Engineer: The target is the medium/long-chain acyl-CoA thioesterase YigI from Actinomycetota, possibly a single domain of it: MVTLDIGTARMVLAAQPFSVLLGARLEVFEKGRAILAVPMRENLKQQNGFLHGGVLAYAADNAITFAAGSTLGPEVLTSGVTISYVRPASGVTLRAEAEVTYTGRRQAVCRCDLYAVAEDGARVLSAVAQGSVLCVS

The starting design is a 66-residue minibinder: SNELDPAEEAIKEKLFAELFEMKEQGASTKELVAKIREYKKKHPGDEALQEYFEYVIKAFEHFNNR

This is the structural model for those sequences.
């Protein structure tokens, strides 16, 4: 069975123009698990100085897609993501940690916990997400 | 399905070096996929590389496709 290694998955991420614009990095990619990091640049912050909720939603969506792709294969389409913002995101890095909680033949359900990481490495939960991903082939 | 052997890994690494360079020069996703298809055509009897390249093409086309 051919498996997608992290080097290849990073190339897939690098081919996504919006991911490149945001500076997203894939830090973990393994069966049923993916961790995406996004630097908290000034131009990604909302008017009160916290990371924009749209960036958190992007990170959950894409981390879930990668996690599910690692179990379903590459022909996937994320059908829905629900995100709950639980604390304003302040720090230097957003870390979206996605994990597959269920894999069927044509569907995966994933959870994603999103952490704001401070310069000293302290982590604060900023959002929790769940998503479903369909195999489209 | 199998892991790539060392000779196949070398071909993959050569492809990746080319894709990185193309990306640095502003290549679109479509152009990157075309390069992978060129490599696919160069190795028609290598079943592991065929499966690997097809997997990668599909990932390029489908991930974050919303």
């Amino acid at each position: 069975m051919v498996t997608l290694d992290i080097g290849t998955a990073r190339m897939v991420l690098a081919a996504q123009p919006f991911s490149v614009l945001l500076g997203a990095r894939l830090e973990v990619f393994e069966k049923g698990r993916a961790i995406l990091a996004v630097p908290m640049r000034e131009n990604l912050k909302q008017q009160n100085g916290f990371l924009h909720g749209g960036v958190l939603a992007y990170a959950a969506d894409n981390a879930i897609t990668f996690a599910a792709g690692s179990t379903l294969g590459p022909e996937v389409l994320t059908s829905g993501v629900t995100i709950s913002y639980v604390r304003p995101a302040s720090g230097v890095t957003l870390r979206a940690e996605a994990e597959v909680t269920y894999t069927g033949r044509r569907q995966a359900v994933c959870r994603c916990d999103l952490y704001a990481v401070a310069e000293d490495g302290a982590r604060v939960l900023s959002a929790v997400a769940q998503g479903s991903v369909l195999c489209v082939s | 399905s199998n892991e790539l052997d060392p000779a196949e890994e070398a071909i993959k690494e050569k492809l990746f070096a080319e894709l990185f360079e193309m990306k640095e020069q502003g290549a679109s996703t479509k152009e990157l996929v075309a390069k992978i298809r060129e490599y696919k055509k160069k190795h028609p009897g290598d079943e592991a590389l065929q499966e690997y390249f097809e997997y990668v093409i599909k990932a390029f086309e489908h991930f974050n496709n919303r």

What does the site look like?

Analyst: Structures and outcomes alike are computed rather than measured, with each effect on binding inferred from a predicted complex. The target offers a largely nonpolar helical face of Thr8, Met11, Val12 and Ala15, beside a patch formed by Thr65, Phe66, Gly69, Pro74 and Val76. The binder lays its third helix along that face and sets Phe63, in the following loop, against the patch. Binder Lys12 and Lys58 form salt bridges with target Asp5 and Glu75, respectively. This design is our baseline, and any mutant predicted to beat the baseline replaces it.

Engineer: If F60Y/N64T were the only difference from the baseline, would binding remain the same?

Analyst: No, it is predicted to decrease. In the baseline, binder Phe60 in the third helix rests against target Met11, Val12 and Ala15, and binder Asn64 in the end loop meets target Asn62. A hydroxyl may be unwelcome on that nonpolar face, but the mutant has no reliable pose, and neither change can be blamed alone.

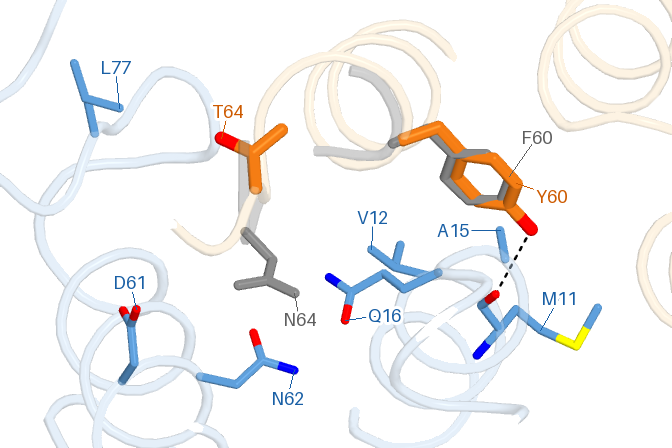
F60Y/N64T, with old side chains in gray, new ones in orange, and target residues including Met11, Val12, Ala15 and Asn62 in blue. These views use one predicted model apiece and draw its polar contacts as dashes; only those that persist from model to model count as bonds in the text.

Engineer: Up, down, or flat: binding after S1F/Y55I?

Analyst: Flat, by prediction. At the binder's tip, Phe1 keeps serine's contacts with target Met1 and Val2, including a hydrogen bond between backbones that needs no particular side chain. In the third helix, Ile55 gives up tyrosine's hydrogen bond to the target Gly69 backbone and its contact with Gly73, but still meets target Leu4 and Pro74 and adds Val2. Nonpolar contact may make up the difference.

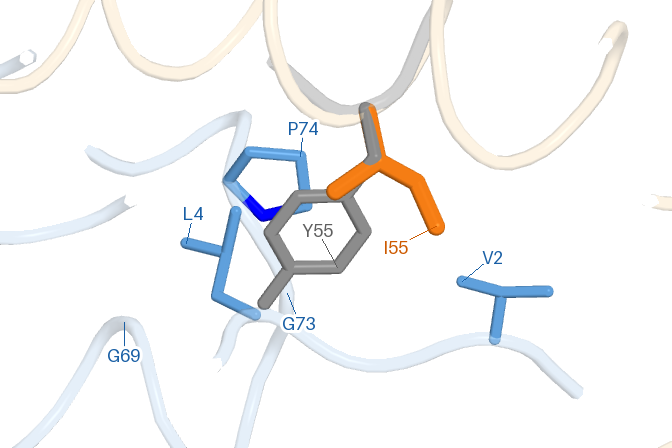
Y55I beside target Val2, Leu4, Gly69, Gly73 and Pro74.

Engineer: Sort Y52W/Y55F into one of three bins: stronger binder, weaker binder, or no change.

Analyst: Weaker binder, as modelled. Both tyrosines sit in the binder's third helix, where Tyr52 hydrogen-bonds to target Thr8 and Tyr55 to the target Gly69 backbone. The replacements stay aromatic but lack those hydroxyls, and tryptophan needs more room. Either could matter, though the mutant cannot be placed with confidence.

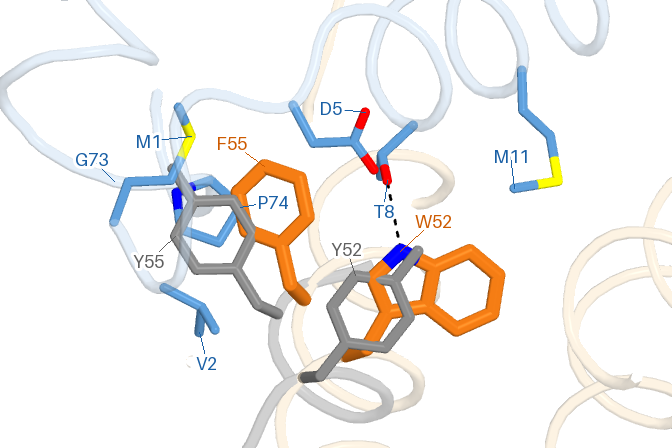
Y52W/Y55F near target Val2, Asp5, Thr8, Gly73 and Pro74.

Engineer: If K23V were made, would binding to the target suffer?

Analyst: No, it is expected to hold steady. Lys23, in the binder's first helix, only grazes target Ala14, Ala15 and Val20. Valine settles against target Ala14, and binder Leu32 reaches target Ala15, but these small nonpolar contacts apparently add too little to displace the baseline.

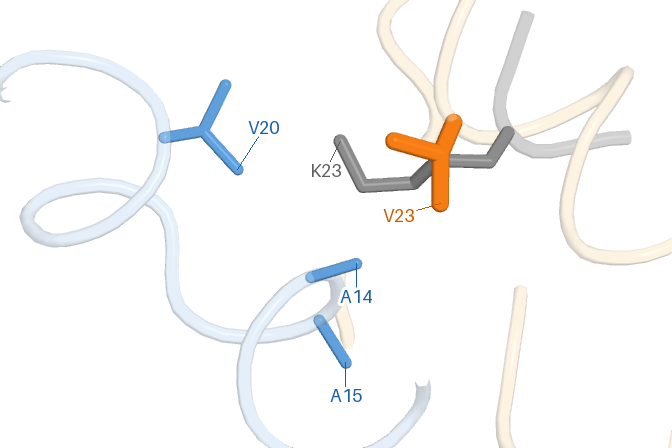
K23V beside target Ala14, Ala15 and Val20.

Engineer: Does Y55K/F63L leave binding unchanged?

Analyst: No, predicted binding goes down. Binder Tyr55 normally lies against target Leu4, Gly73 and Pro74, while binder Phe63 covers the patch around target Phe66. Lysine brings charge to a nonpolar spot, and leucine offers less surface than the ring. Both are plausible costs, but the mutant's pose is too uncertain to show either.

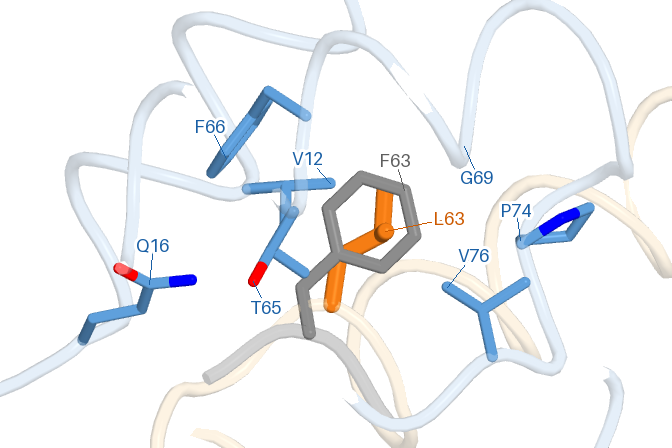
F63L among target Val12, Thr65, Phe66, Pro74 and Val76.

Engineer: Evaluate F16Q/H62A: better binder, worse binder, or equivalent?

Analyst: Worse binder, in the prediction. Phe16 in the binder's first helix touches target Thr8, and His62 in its third helix leans on target Glu75. Trading the rings for an amide and a methyl may remove support at both places. No dependable model of the new contacts exists to confirm that.

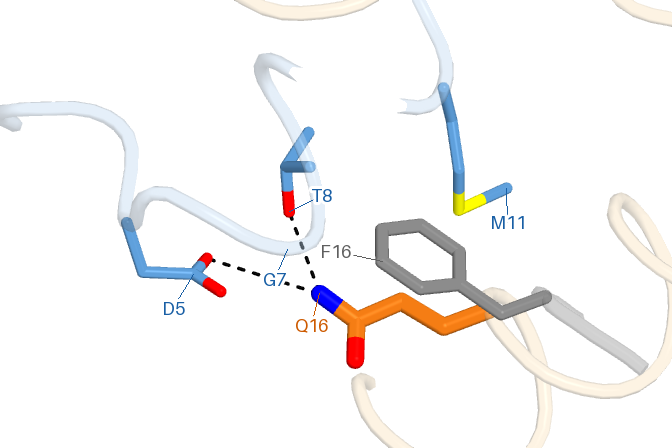
F16Q near target Asp5, Gly7, Thr8 and Met11.

Engineer: With F60L/F63Y as the only difference, would binding remain the same?

Analyst: Yes, it is predicted to stay about the same. Binder Leu60 keeps target Val12 but leaves Met11 and Ala15, while binder Phe16 picks up target Met11. Binder Tyr63 covers the same patch as phenylalanine, though its backbone hydrogen bond to target Gln16 is gone. The changes could each be neutral, or they could cancel.

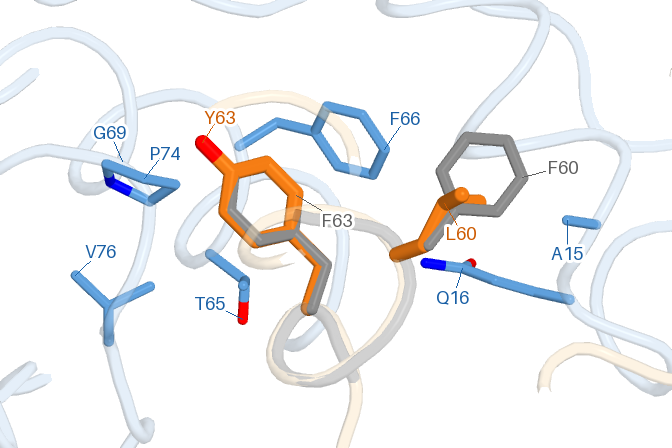
F60L/F63Y with target Ala15, Gln16, Thr65, Phe66 and Val76.

Engineer: Is binding up, down, or flat after N65L?

Analyst: Flat, as computed. Asn65 in the binder's end loop only brushes target Leu77, and leucine finds no lasting partner, so its nonpolar surface seems to go unused. Binder Asn64 gains a backbone hydrogen bond with target Val76, while hydrogen bonds to target Ala15, Gln16 and Gly69 disappear.

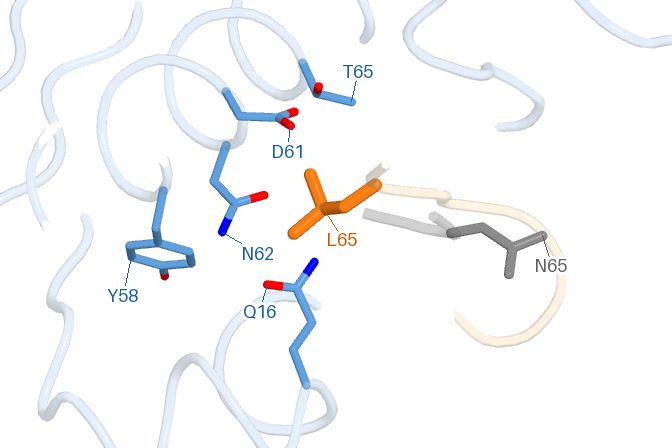
N65L near target Gln16, Tyr58, Asp61, Asn62 and Thr65.

Engineer: Which bin takes F60L alone: stronger binder, weaker binder, or no change?

Analyst: Stronger binder, by prediction, so F60L enters the baseline. Leucine keeps target Met11 and lets go of Val12 and Ala15. Meanwhile the binder's Phe16, Phe20 and Lys23 gain contact with target Met11, Arg10 and Ala14, respectively. The smaller side chain may let the first helix settle closer, outweighing lost hydrogen bonds to the target's Ala15 and Gly69 backbones. This also suggests that F63Y cancels the benefit when the two are paired.

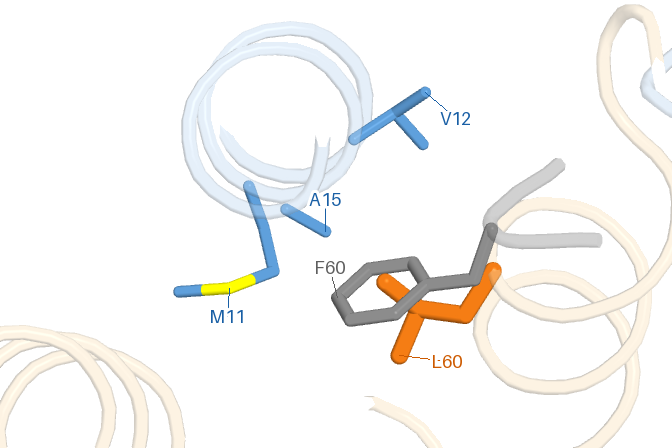
F60L beside target Met11, Val12 and Ala15.

Engineer: Would binding suffer if K23Y/Y55F were made?

Analyst: Yes, it is predicted to suffer. Binder position 23 trades target Ala14 for Ala15, Pro17 and Val20. Binder Phe55 keeps target Val2 and Pro74 and adds Leu4 and Gly73. Elsewhere, the first helix loses target Gly7 and Arg10, and binder Tyr52 loses a hydrogen bond to target Asp5. With gains as well as losses, the contacts don't clearly explain the decline.

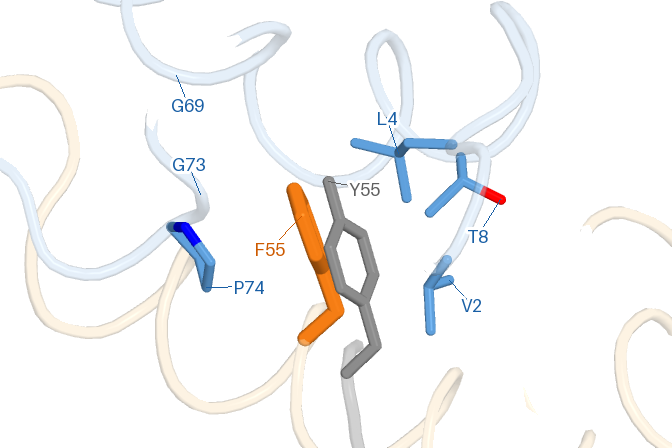
Y55F with target Val2, Leu4, Gly69, Gly73 and Pro74.

Engineer: Is binding unchanged by F20M/F63A?

Analyst: No, modelled binding goes down sharply. Binder Phe63 nestles against target Val12, Thr65, Phe66 and Val76, whereas alanine only skims target Gln16. In the first helix, Phe20 spans target Arg10, Met11 and Ala14, and methionine retains just Met11. Uncovering the hydrophobic patch is a likely cause, although the two changes aren't separated.

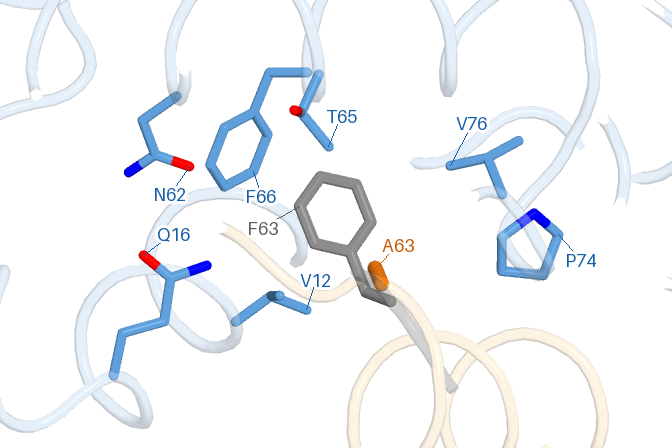
F63A among target Val12, Gln16, Thr65, Phe66 and Val76.

Engineer: How does K23V/V56F rate: better binder, worse binder, or equivalent?

Analyst: Better binder, as predicted, and both changes join the baseline. Val56 in the binder's third helix reaches only target Thr8, while phenylalanine extends across Thr8, Met11 and Val12. Binder Tyr55 also regains its hydrogen bond to target Gly69. Binder Val23 makes only faint contact where lysine met target Ala14. Since K23V alone is neutral in the starting design, the ring's wider nonpolar coverage probably supplies the gain.

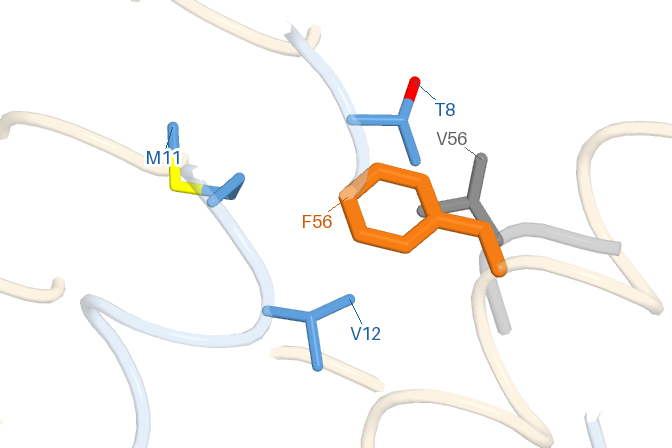
V56F beside target Thr8, Met11 and Val12.

Engineer: If R66L were the only difference from that baseline, would binding stay the same?

Analyst: No, it is expected to decrease. Arg66, the binder's terminal residue, lies along target Leu77 and hydrogen-bonds to the target Thr78 backbone. Leucine hardly reaches target Asp61 and Thr78, and the hydrogen bond from binder Tyr55 is lost too. Arginine's length and hydrogen-bond donors appear to suit this target strand, and leucine's side chain supplies neither.

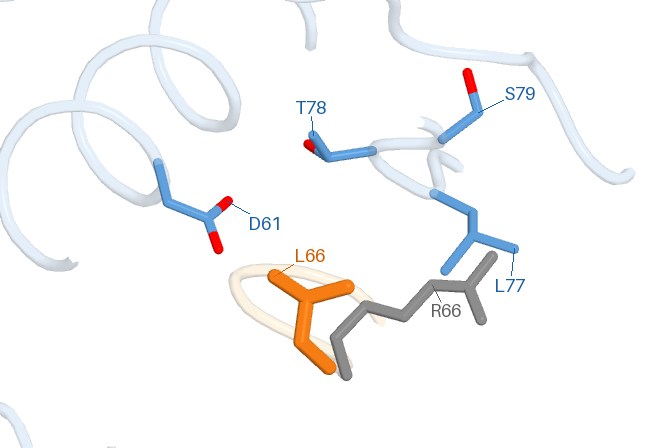
R66L near target Asp61, Leu77, Thr78 and Ser79.

Engineer: After Y52K/Y55I, is binding up, down, or flat?

Analyst: Down, in the prediction. Binder Tyr52 both touches and hydrogen-bonds to target Thr8, while lysine merely brushes target Thr3 and Asp5. Binder Ile55 keeps nonpolar contact but cannot make tyrosine's bond to target Gly69, and the salt bridge to target Glu75 breaks. Y55I is tolerated alongside S1F, which casts suspicion on Y52K, but that comparison involves a different baseline.

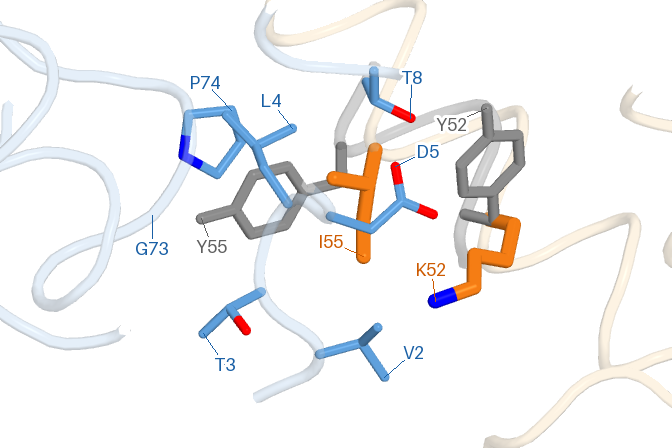
Y52K/Y55I with target Val2, Leu4, Asp5, Thr8 and Pro74.

Engineer: Sort A59I/N64M: stronger binder, weaker binder, or no change?

Analyst: A far weaker binder, as computed. Ala59 in the binder's third helix sits against target Val12, and isoleucine adds target Leu4 and Pro74. Binder Met64 loses asparagine's contact with target Asn62 and scarcely meets Gln16. The hydrogen bond to target Gly69 and the salt bridge to Glu75 both vanish. A branched side chain may wedge the helix out of position, though the loop change could also be responsible.

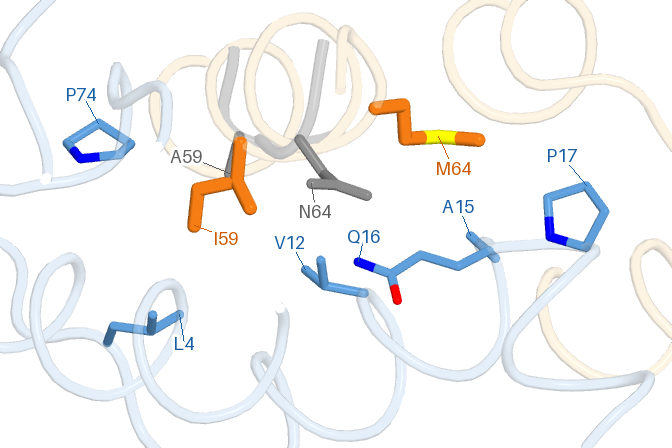
A59I/N64M, with the old binder laid onto the new pose, near target Leu4, Val12, Gln16 and Pro74.

Engineer: If L19W/E51W were made, would binding suffer?

Analyst: Yes, predicted binding suffers. Leu19 in the binder's first helix touches target Met11, and tryptophan extends that to Ala14 and Ala15. Glu51 in its third helix rests on target Val2, which tryptophan nearly misses. The bulky rings may fit poorly, but these contacts leave the cause unclear.

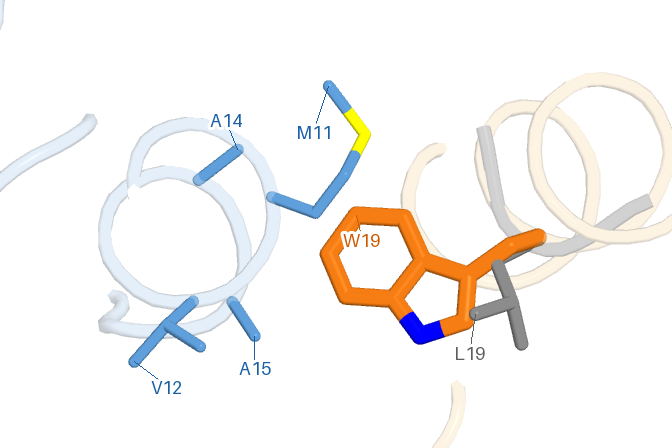
L19W beside target Met11, Val12, Ala14 and Ala15.

Engineer: Does F56L/A59G leave binding where it is?

Analyst: No, it goes down in the prediction. Binder Leu56 holds target Thr8 and Met11 but falls short of Val12, and binder Gly59 lacks the methyl that met the same valine. Binder Leu60 loses it as well. Exposing target Val12 plausibly hurts, and glycine may also destabilize the helix.

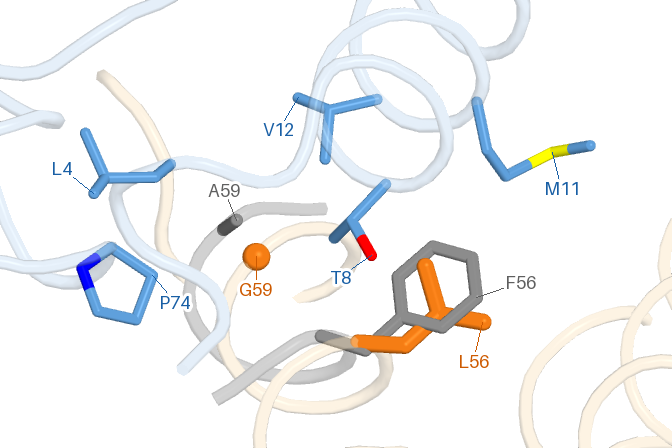
F56L/A59G with target Leu4, Thr8, Met11, Val12 and Pro74.

Engineer: Evaluate F16L/F20Y: better, worse, or equivalent?

Analyst: A better binder, as modelled, and both changes are kept. In the binder's first helix, position 16 shifts from target Gly7 and Thr8 to Met11. Binder Tyr20 preserves the ring's contact with target Met11 and adds a hydrogen bond to its backbone. Engaging both the methionine's flexible side chain and its backbone may explain the gain, but neither change earns the credit alone.

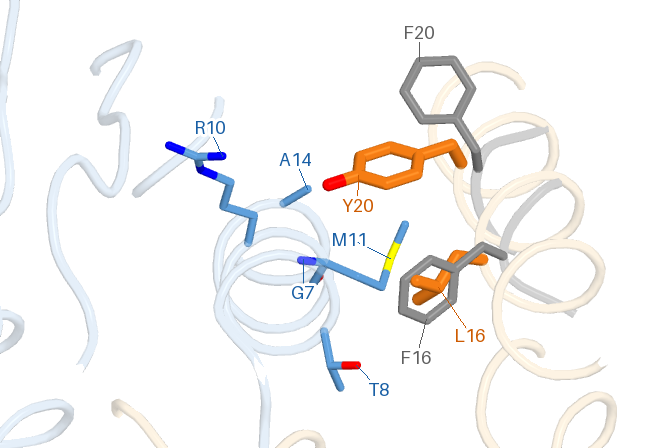
F16L/F20Y near target Gly7, Thr8, Arg10, Met11 and Ala14.

Engineer: Which design is best overall?

Analyst: The one carrying F16L/F20Y/K23V/V56F/F60L, which has a confidently modelled interface and is predicted to bind far better than the start: SNELDPAEEAIKEKLLAELYEMVEQGASTKELVAKIREYKKKHPGDEALQEYFEYFIKALEHFNNR

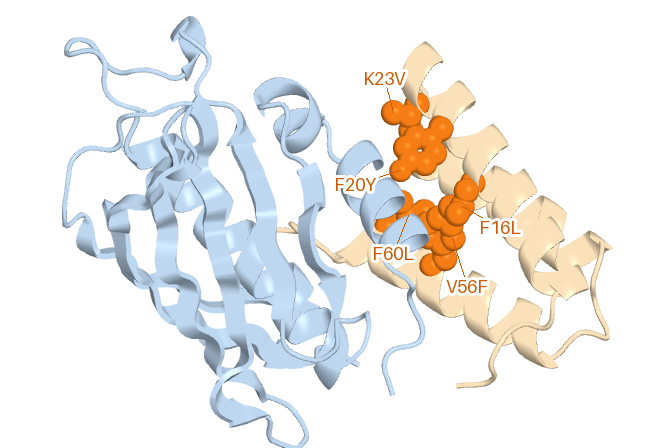
The whole final complex, with the target in pale blue, the binder in pale orange and the side chains that differ from the start as orange spheres.

Engineer: What does this target want from a binder?

Analyst: The predictions favor nonpolar side chains of well-matched size over target Thr8, Met11 and Val12. On the binder's third helix, that means a phenylalanine at 56, a small alanine at 59 and leucine in preference to phenylalanine at 60. From its first helix, they favor Leu16 and Tyr20 together around target Met11. The patch around target Phe66 is best served by binder Phe63.

Around that core, the favored binder has polar anchors: Tyr52 to target Thr8, Arg66 to the target Thr78 backbone, and Lys12 and Lys58 to target Asp5 and Glu75. Binder Tyr55 adds a bond to target Gly69, although predicted binding can hold or even improve without it.

The predictions argue against leucine at binder position 66. Less directly, since the evidence comes from paired changes, they discourage shrinking Phe63 or giving it a hydroxyl, putting lysine at 52 or 55, using glycine or isoleucine at 59, replacing Asn64, and adding tryptophans at 19, 51 or 52.